Substitutions in an antibody Fv against a Pseudomonas stress-response A/B barrel domain-containing protein

Target sequence: MSVHSVIIVWLKEPTNEEHIARLTRACESLRDIPGVREVRFGPRAELDRVSPADDTFDFGTIVTFDSLQAARDYGPHPIHQQAAQVNLQLVERFHSFYFET

Starting heavy and light chains, each numbered sequentially: VH: EVQLVESGGGLVQPGGSLRLSCAASGYDISSYKMNWVRQAPGKGLEWMGWISAKEDKTIYADSVKGRFTFSLDTSKSTAYLQMNSLRAEDTAVYYCARQHTRGLLLYWGQGTLVTVSS VL: DIQMTQSPSSLSASVGDRVTITCKASQNINNYLAWYQQKPGKAPKALIYSASKRVSGVPYRFSGSGSGTDFTLTISSLQPEDFATYYCQQNYDTPYTFGQGTKVEIK

All structures and outcomes below were predicted by computation, and none was checked by experiment.

Mutant 1. The verdict on heavy R102K was essentially unchanged predicted binding. In CDR-H3, the arginine had formed a salt bridge with target D58 and a hydrogen bond to the backbone of target T56. Lysine kept both, which probably explained the tolerance, although the backbone hydrogen bond to target E46 was lost. The starting sequence remained the working design.

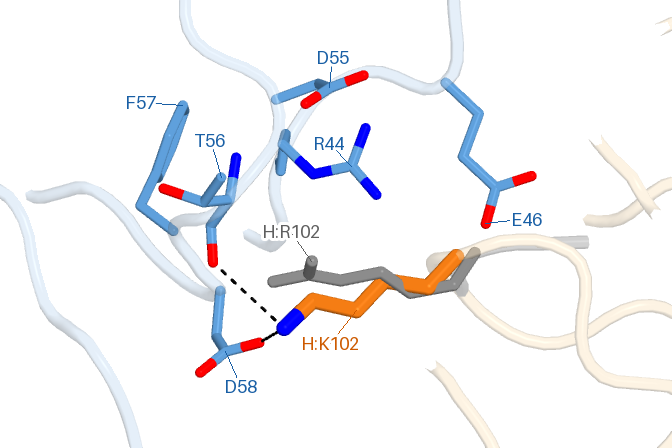
Heavy R102K, with the old side chain in gray, the new one in orange, and target residues including R44, E46, T56 and D58 in blue. Here and below, any dashes link polar atoms that lie close in one sampled model; the text follows the consensus of the predictions, so the two can differ.

Mutant 2. With heavy R98K and light Y49S, the Fv was predicted to associate less readily than the working design. Heavy R98 in CDR-H3 had formed a salt bridge with target E17, while the framework residue light Y49 had rested against target P14 and T15. The mutant could not be placed reliably and was dropped. Lysine's shorter reach or the missing aromatic ring could have been responsible.

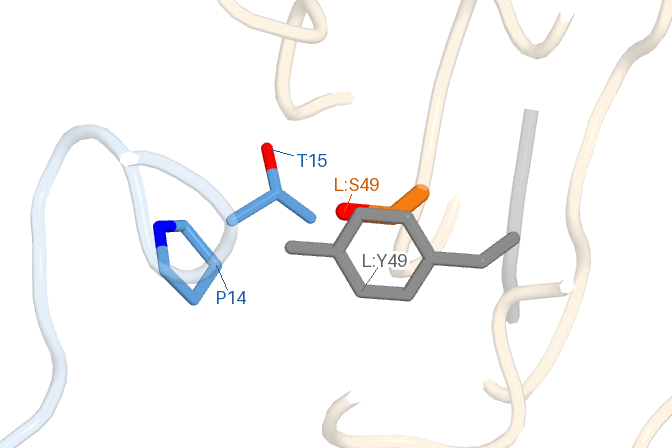
Light Y49S beside target P14 and T15.

Mutant 3. As for light S56H with light D93Q, the pair was predicted to bind more loosely and was set aside. Light S56 in CDR-L2 had hydrogen-bonded to target E13, T15 and the backbone of N16, and light D93 in CDR-L3 had paired with target R49. No dependable pose emerged. Histidine may have crowded the target loop, or neutral glutamine may have been a poor replacement in the salt bridge.

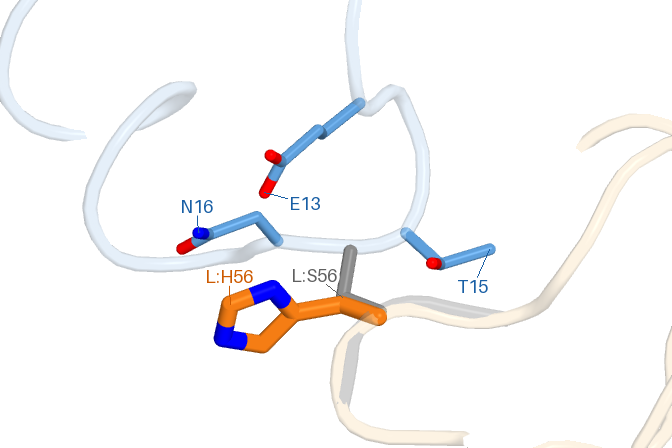
Light S56H with target E13, T15 and N16.

Mutant 4. In terms of predicted binding, heavy R98I with heavy L104P was a step backward, and neither was kept. Isoleucine could not reproduce the salt bridge to target E17. Heavy L104 had only grazed target T15, but proline restricts the backbone and might have reshaped CDR-H3. The new contacts were uncertain, and the two effects could not be separated.

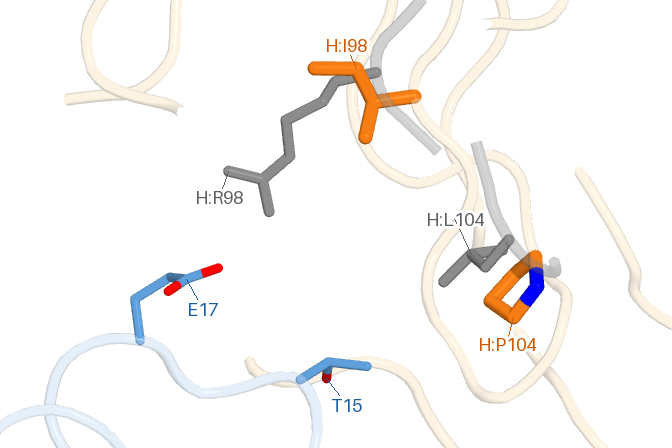
Heavy R98I and L104P near target T15 and E17.

Mutant 5. The computed outcome of heavy R98N was a loss of target engagement. Although the mutant had no trustworthy pose, this single substitution showed that the arginine mattered in its own right. Asparagine is short and neutral, so loss of the salt bridge with target E17 was the likely cause. Heavy R98 stayed.

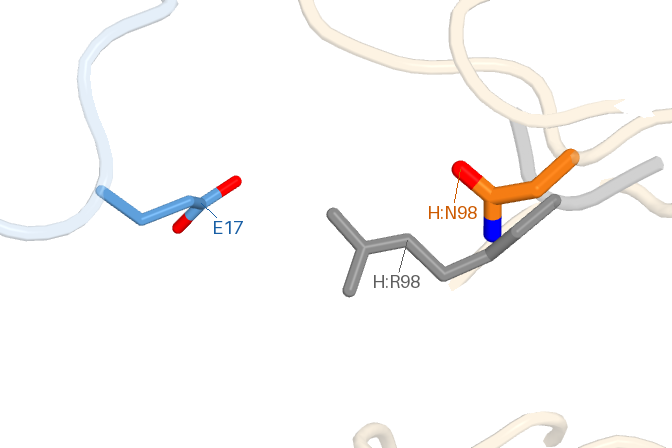
Heavy R98N and target E17.

Mutant 6. The model indicated that heavy T101I with heavy R102K strengthened the interface. Heavy T101 had hydrogen-bonded to target R44 and E46, whereas isoleucine lay against target P14 and T15, whose ring and methyl group suit a nonpolar neighbour. At heavy 102, the salt bridge moved from target D58 to D55, and lysine also hydrogen-bonded to that residue's backbone. Since R102K alone had been neutral, the gain appeared to need isoleucine, possibly in cooperation with lysine. This mutant became the working design.

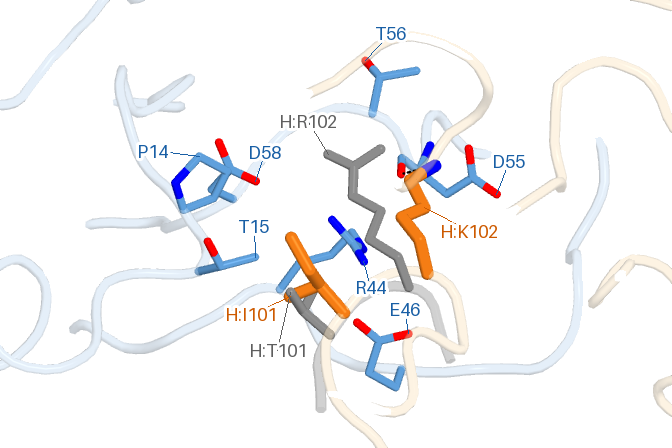
Heavy T101I and R102K among target P14, T15, R44, E46, D55 and D58.

Mutant 7. For light Y32K with light Y92N, the verdict was sharply reduced predicted binding. The tyrosines, in CDR-L1 and CDR-L3, had both leaned against target R49. Aromatic rings give arginine a broad surface to lie on, so removing them while adding a positive charge nearby plausibly spoiled the site. No reliable pose was available to confirm this, and the pair was discarded.

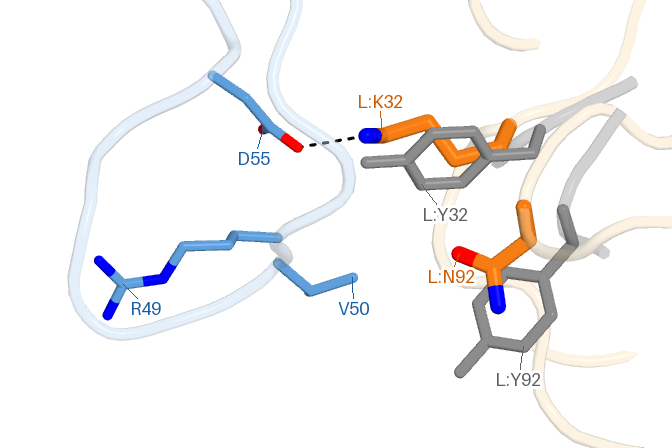
Light Y32K and Y92N with target R49, V50 and D55.

Mutant 8. The Fv carrying heavy H100N and light D93F was expected to associate far less readily than the working design and was not retained. Heavy H100 in CDR-H3 had hydrogen-bonded to target E17, and light D93 had formed a salt bridge with target R49. The mutant's placement was unresolved. As in mutant 3, losing the aspartate was a possible cause, but a second substitution again obscured its share.

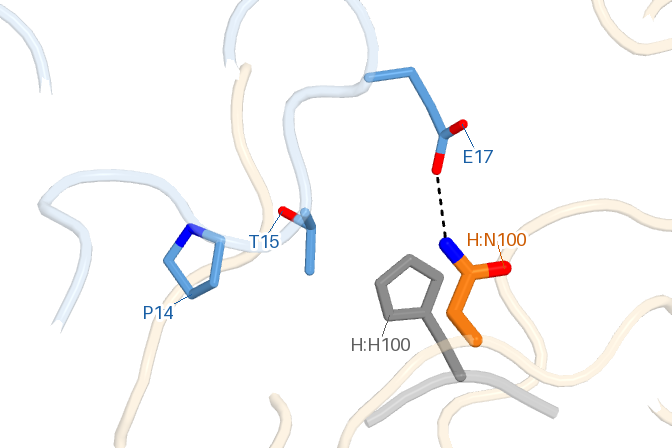
Heavy H100N near target P14, T15 and E17.

Mutant 9. With heavy K57G and light V55H, the Fv was modelled as holding the target more loosely. Heavy 57 in CDR-H2 made no persistent target contact as either residue. In CDR-L2, light V55 had only brushed target T15; histidine pressed against it and formed a hydrogen bond, while neighbouring light S56 lost one to the same threonine. That trade may have been unfavorable, though an indirect effect of glycine remained possible. Neither was kept.

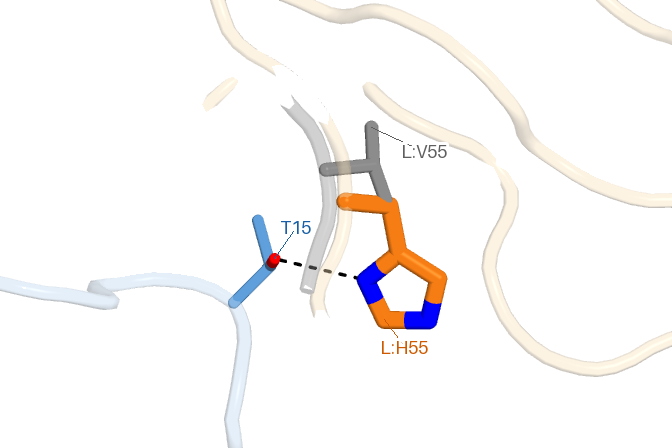
Light V55H beside target T15.

Mutant 10. In predicted binding, heavy Y32H with light Y96W was an improvement over the working design. Heavy 32 in CDR-H1 made only glancing contact with target E17 before and after, and light 96 in CDR-L3 had no lasting target contact in either form. The contacts did not explain the gain, and neither substitution could be credited alone. Both were carried forward.

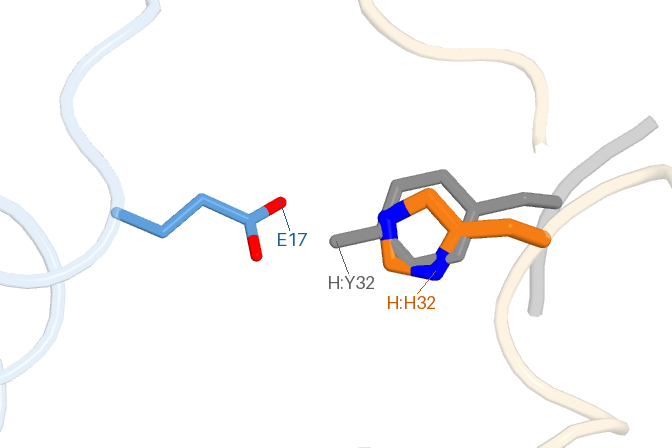
Heavy Y32H and target E17.

Mutant 11. The predicted outcome of light Y49F was no appreciable change in engagement. Phenylalanine sat against target T15 just as tyrosine had, suggesting that the ring supplied this framework contact and the hydroxyl added little. The working design kept tyrosine.

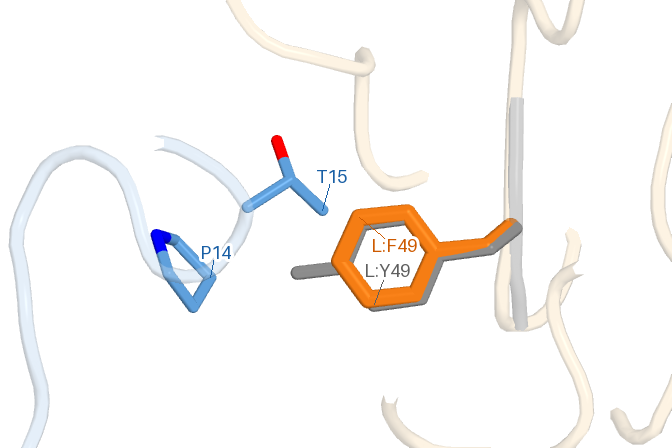
Light Y49F with target P14 and T15.

Mutant 12. According to the model, heavy H100S strengthened the interface. Histidine had lain against target E17 and hydrogen-bonded to it, while serine scarcely reached it, so the contacts alone did not account for the gain. A smaller side chain may have eased crowding in CDR-H3 near the salt bridge from heavy R98. Serine entered the working design.

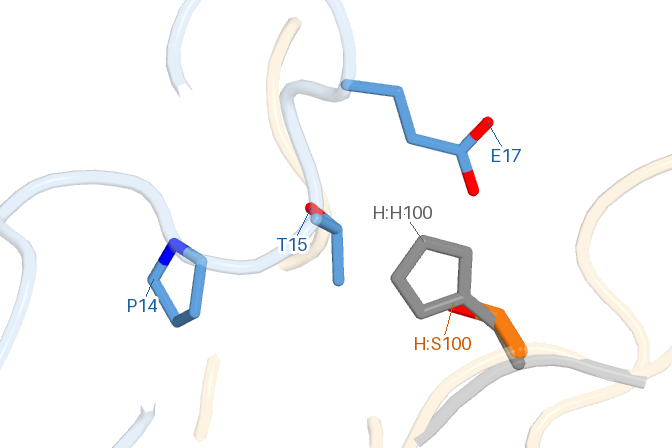
Heavy H100S near target P14, T15 and E17.

Mutant 13. The verdict on light Y32I with light S56G was reduced predicted binding. Isoleucine kept only a marginal contact with target R49, where the tyrosine had fitted closely. Glycine preserved the backbone hydrogen bond to target T15 but gave up serine's other bonds to target E13, T15 and N16. Either loss could have contributed, and the pair was dropped.

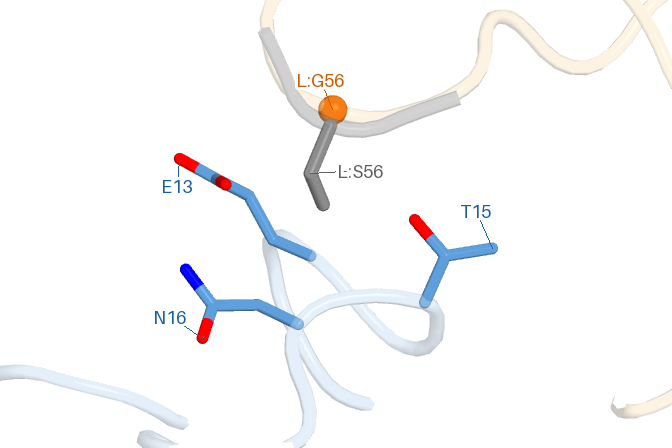
Light S56G with target E13, T15 and N16.

Mutant 14. The heavy K102W mutant was predicted to associate far less readily than the working design. Lysine's salt bridge to target D55 disappeared, as did the hydrogen bonds to target E46 and the D55 backbone. Tryptophan instead settled on target P14 and T15, while heavy I101 left that patch for target E46. Heavy K33 gained a salt bridge to that glutamate, but heavy E55 brought a like charge close to it. The bulky ring seemed both to remove a charge pair and to displace a useful neighbour. Lysine stayed.

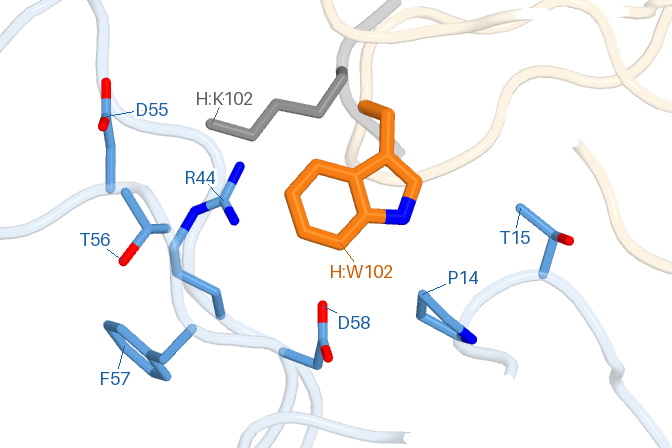
Heavy K102W among target P14, T15, R44, D55 and D58.

Mutant 15. As for heavy S100P, it was predicted to bind much more loosely and was rejected. Serine had hardly contacted target E17, so there was little direct interaction to lose. The mutant yielded no credible pose, but proline's constrained backbone and missing amide hydrogen suggested a distortion of CDR-H3.

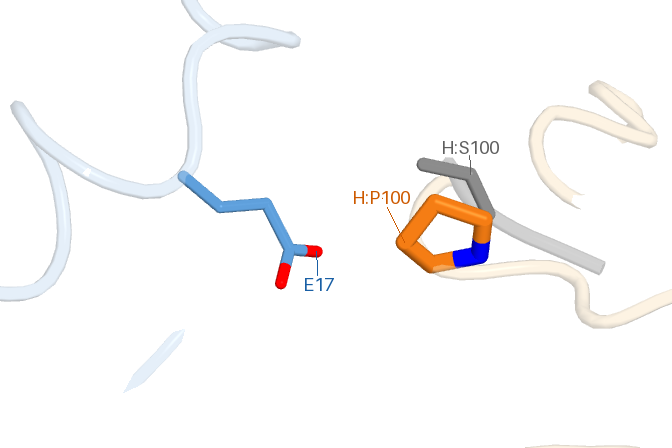
Heavy S100P beside target E17.

Mutant 16. In terms of computed binding, heavy R98Y with heavy L106D was a large step backward. Tyrosine removed the positive partner of target E17. Heavy L106 in CDR-H3 had skimmed target T15 and E17, so an aspartate there may also have repelled the glutamate. This remained an inference because the mutant could not be positioned with confidence. Neither substitution was kept.

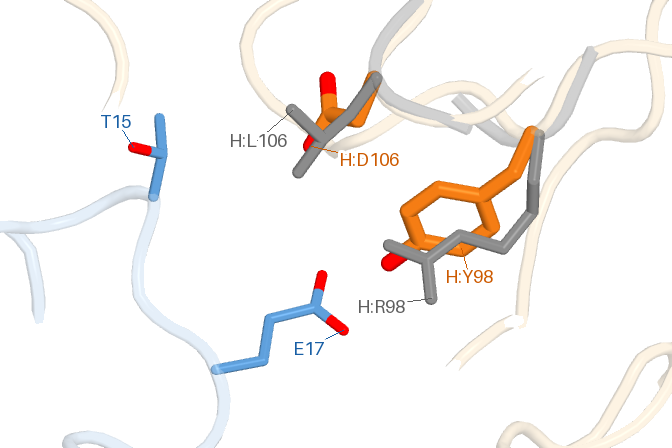
Heavy R98Y and L106D, laid onto the earlier design's pose, with target T15 and E17.

Mutant 17. The modelled outcome of heavy I101L with light S56Q was a large loss of engagement. Leucine still covered target P14 and T15. Glutamine lay along target E13, T15 and N16 but retained only the backbone hydrogen bond to T15. Elsewhere, light Y32 left target R49 and hydrogen-bonded to target D55. The lost serine bonds offered a plausible explanation, though leucine's different branching could also have mattered. The pair was discarded.

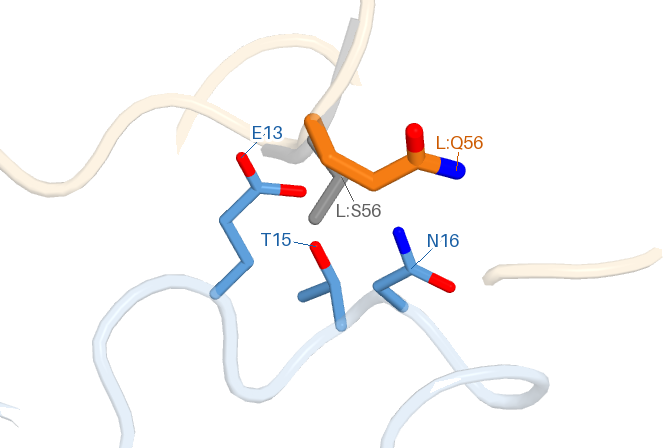
Light S56Q with target E13, T15 and N16.

Mutant 18. The model indicated that heavy K102M with light Y32N greatly weakened the interface. Methionine stayed against target R44 but lacked lysine's salt bridge to target D55 and its hydrogen bonds. Asparagine made no consistent contact where tyrosine had met target R49. The missing charge, the missing ring or both probably caused the decline, and the working design stood.

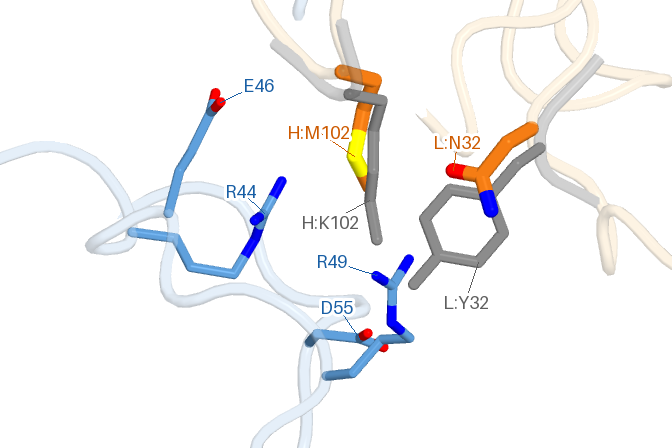
Heavy K102M and light Y32N with target R44, E46, R49 and D55.

The best design overall was mutant 12, carrying heavy Y32H, H100S, T101I and R102K together with light Y96W. It was predicted to bind far better than the start, with moderate confidence in the modelled interface.

Final sequences: VH: EVQLVESGGGLVQPGGSLRLSCAASGYDISSHKMNWVRQAPGKGLEWMGWISAKEDKTIYADSVKGRFTFSLDTSKSTAYLQMNSLRAEDTAVYYCARQSIKGLLLYWGQGTLVTVSS VL: DIQMTQSPSSLSASVGDRVTITCKASQNINNYLAWYQQKPGKAPKALIYSASKRVSGVPYRFSGSGSGTDFTLTISSLQPEDFATYYCQQNYDTPWTFGQGTKVEIK

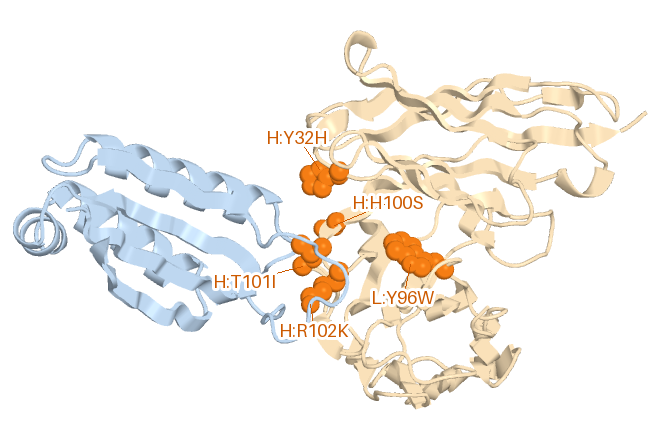
The whole final complex, with the target in pale blue, the binder in pale orange and the side chains that differ from the start as orange spheres.

On the heavy chain, the predictions favored positive side chains facing the target's acids: arginine at 98 for the helical E17, which heavy Y107 also contacted, and lysine at 102 for D55. Between them, they favored a small serine at heavy 100 and a nonpolar isoleucine at heavy 101 against target P14 and T15. Heavy H32 and light W96 helped as a pair, for reasons the contacts left open.

On the light chain, the predictions favored serine at 56 to hydrogen-bond with the target loop from E13 to N16, and either tyrosine or phenylalanine at 49 beside target T15. Target R49 was best accommodated by the rings of light Y32 and Y92 and the negative charge of light D93. Apart from Y49F, this light-chain evidence came from paired substitutions and was less certain for any single position.

The predictions disfavored proline at heavy 100, tryptophan at heavy 102 and replacement of heavy R98, along with combinations that altered light S56 or stripped the rings or charge from around target R49.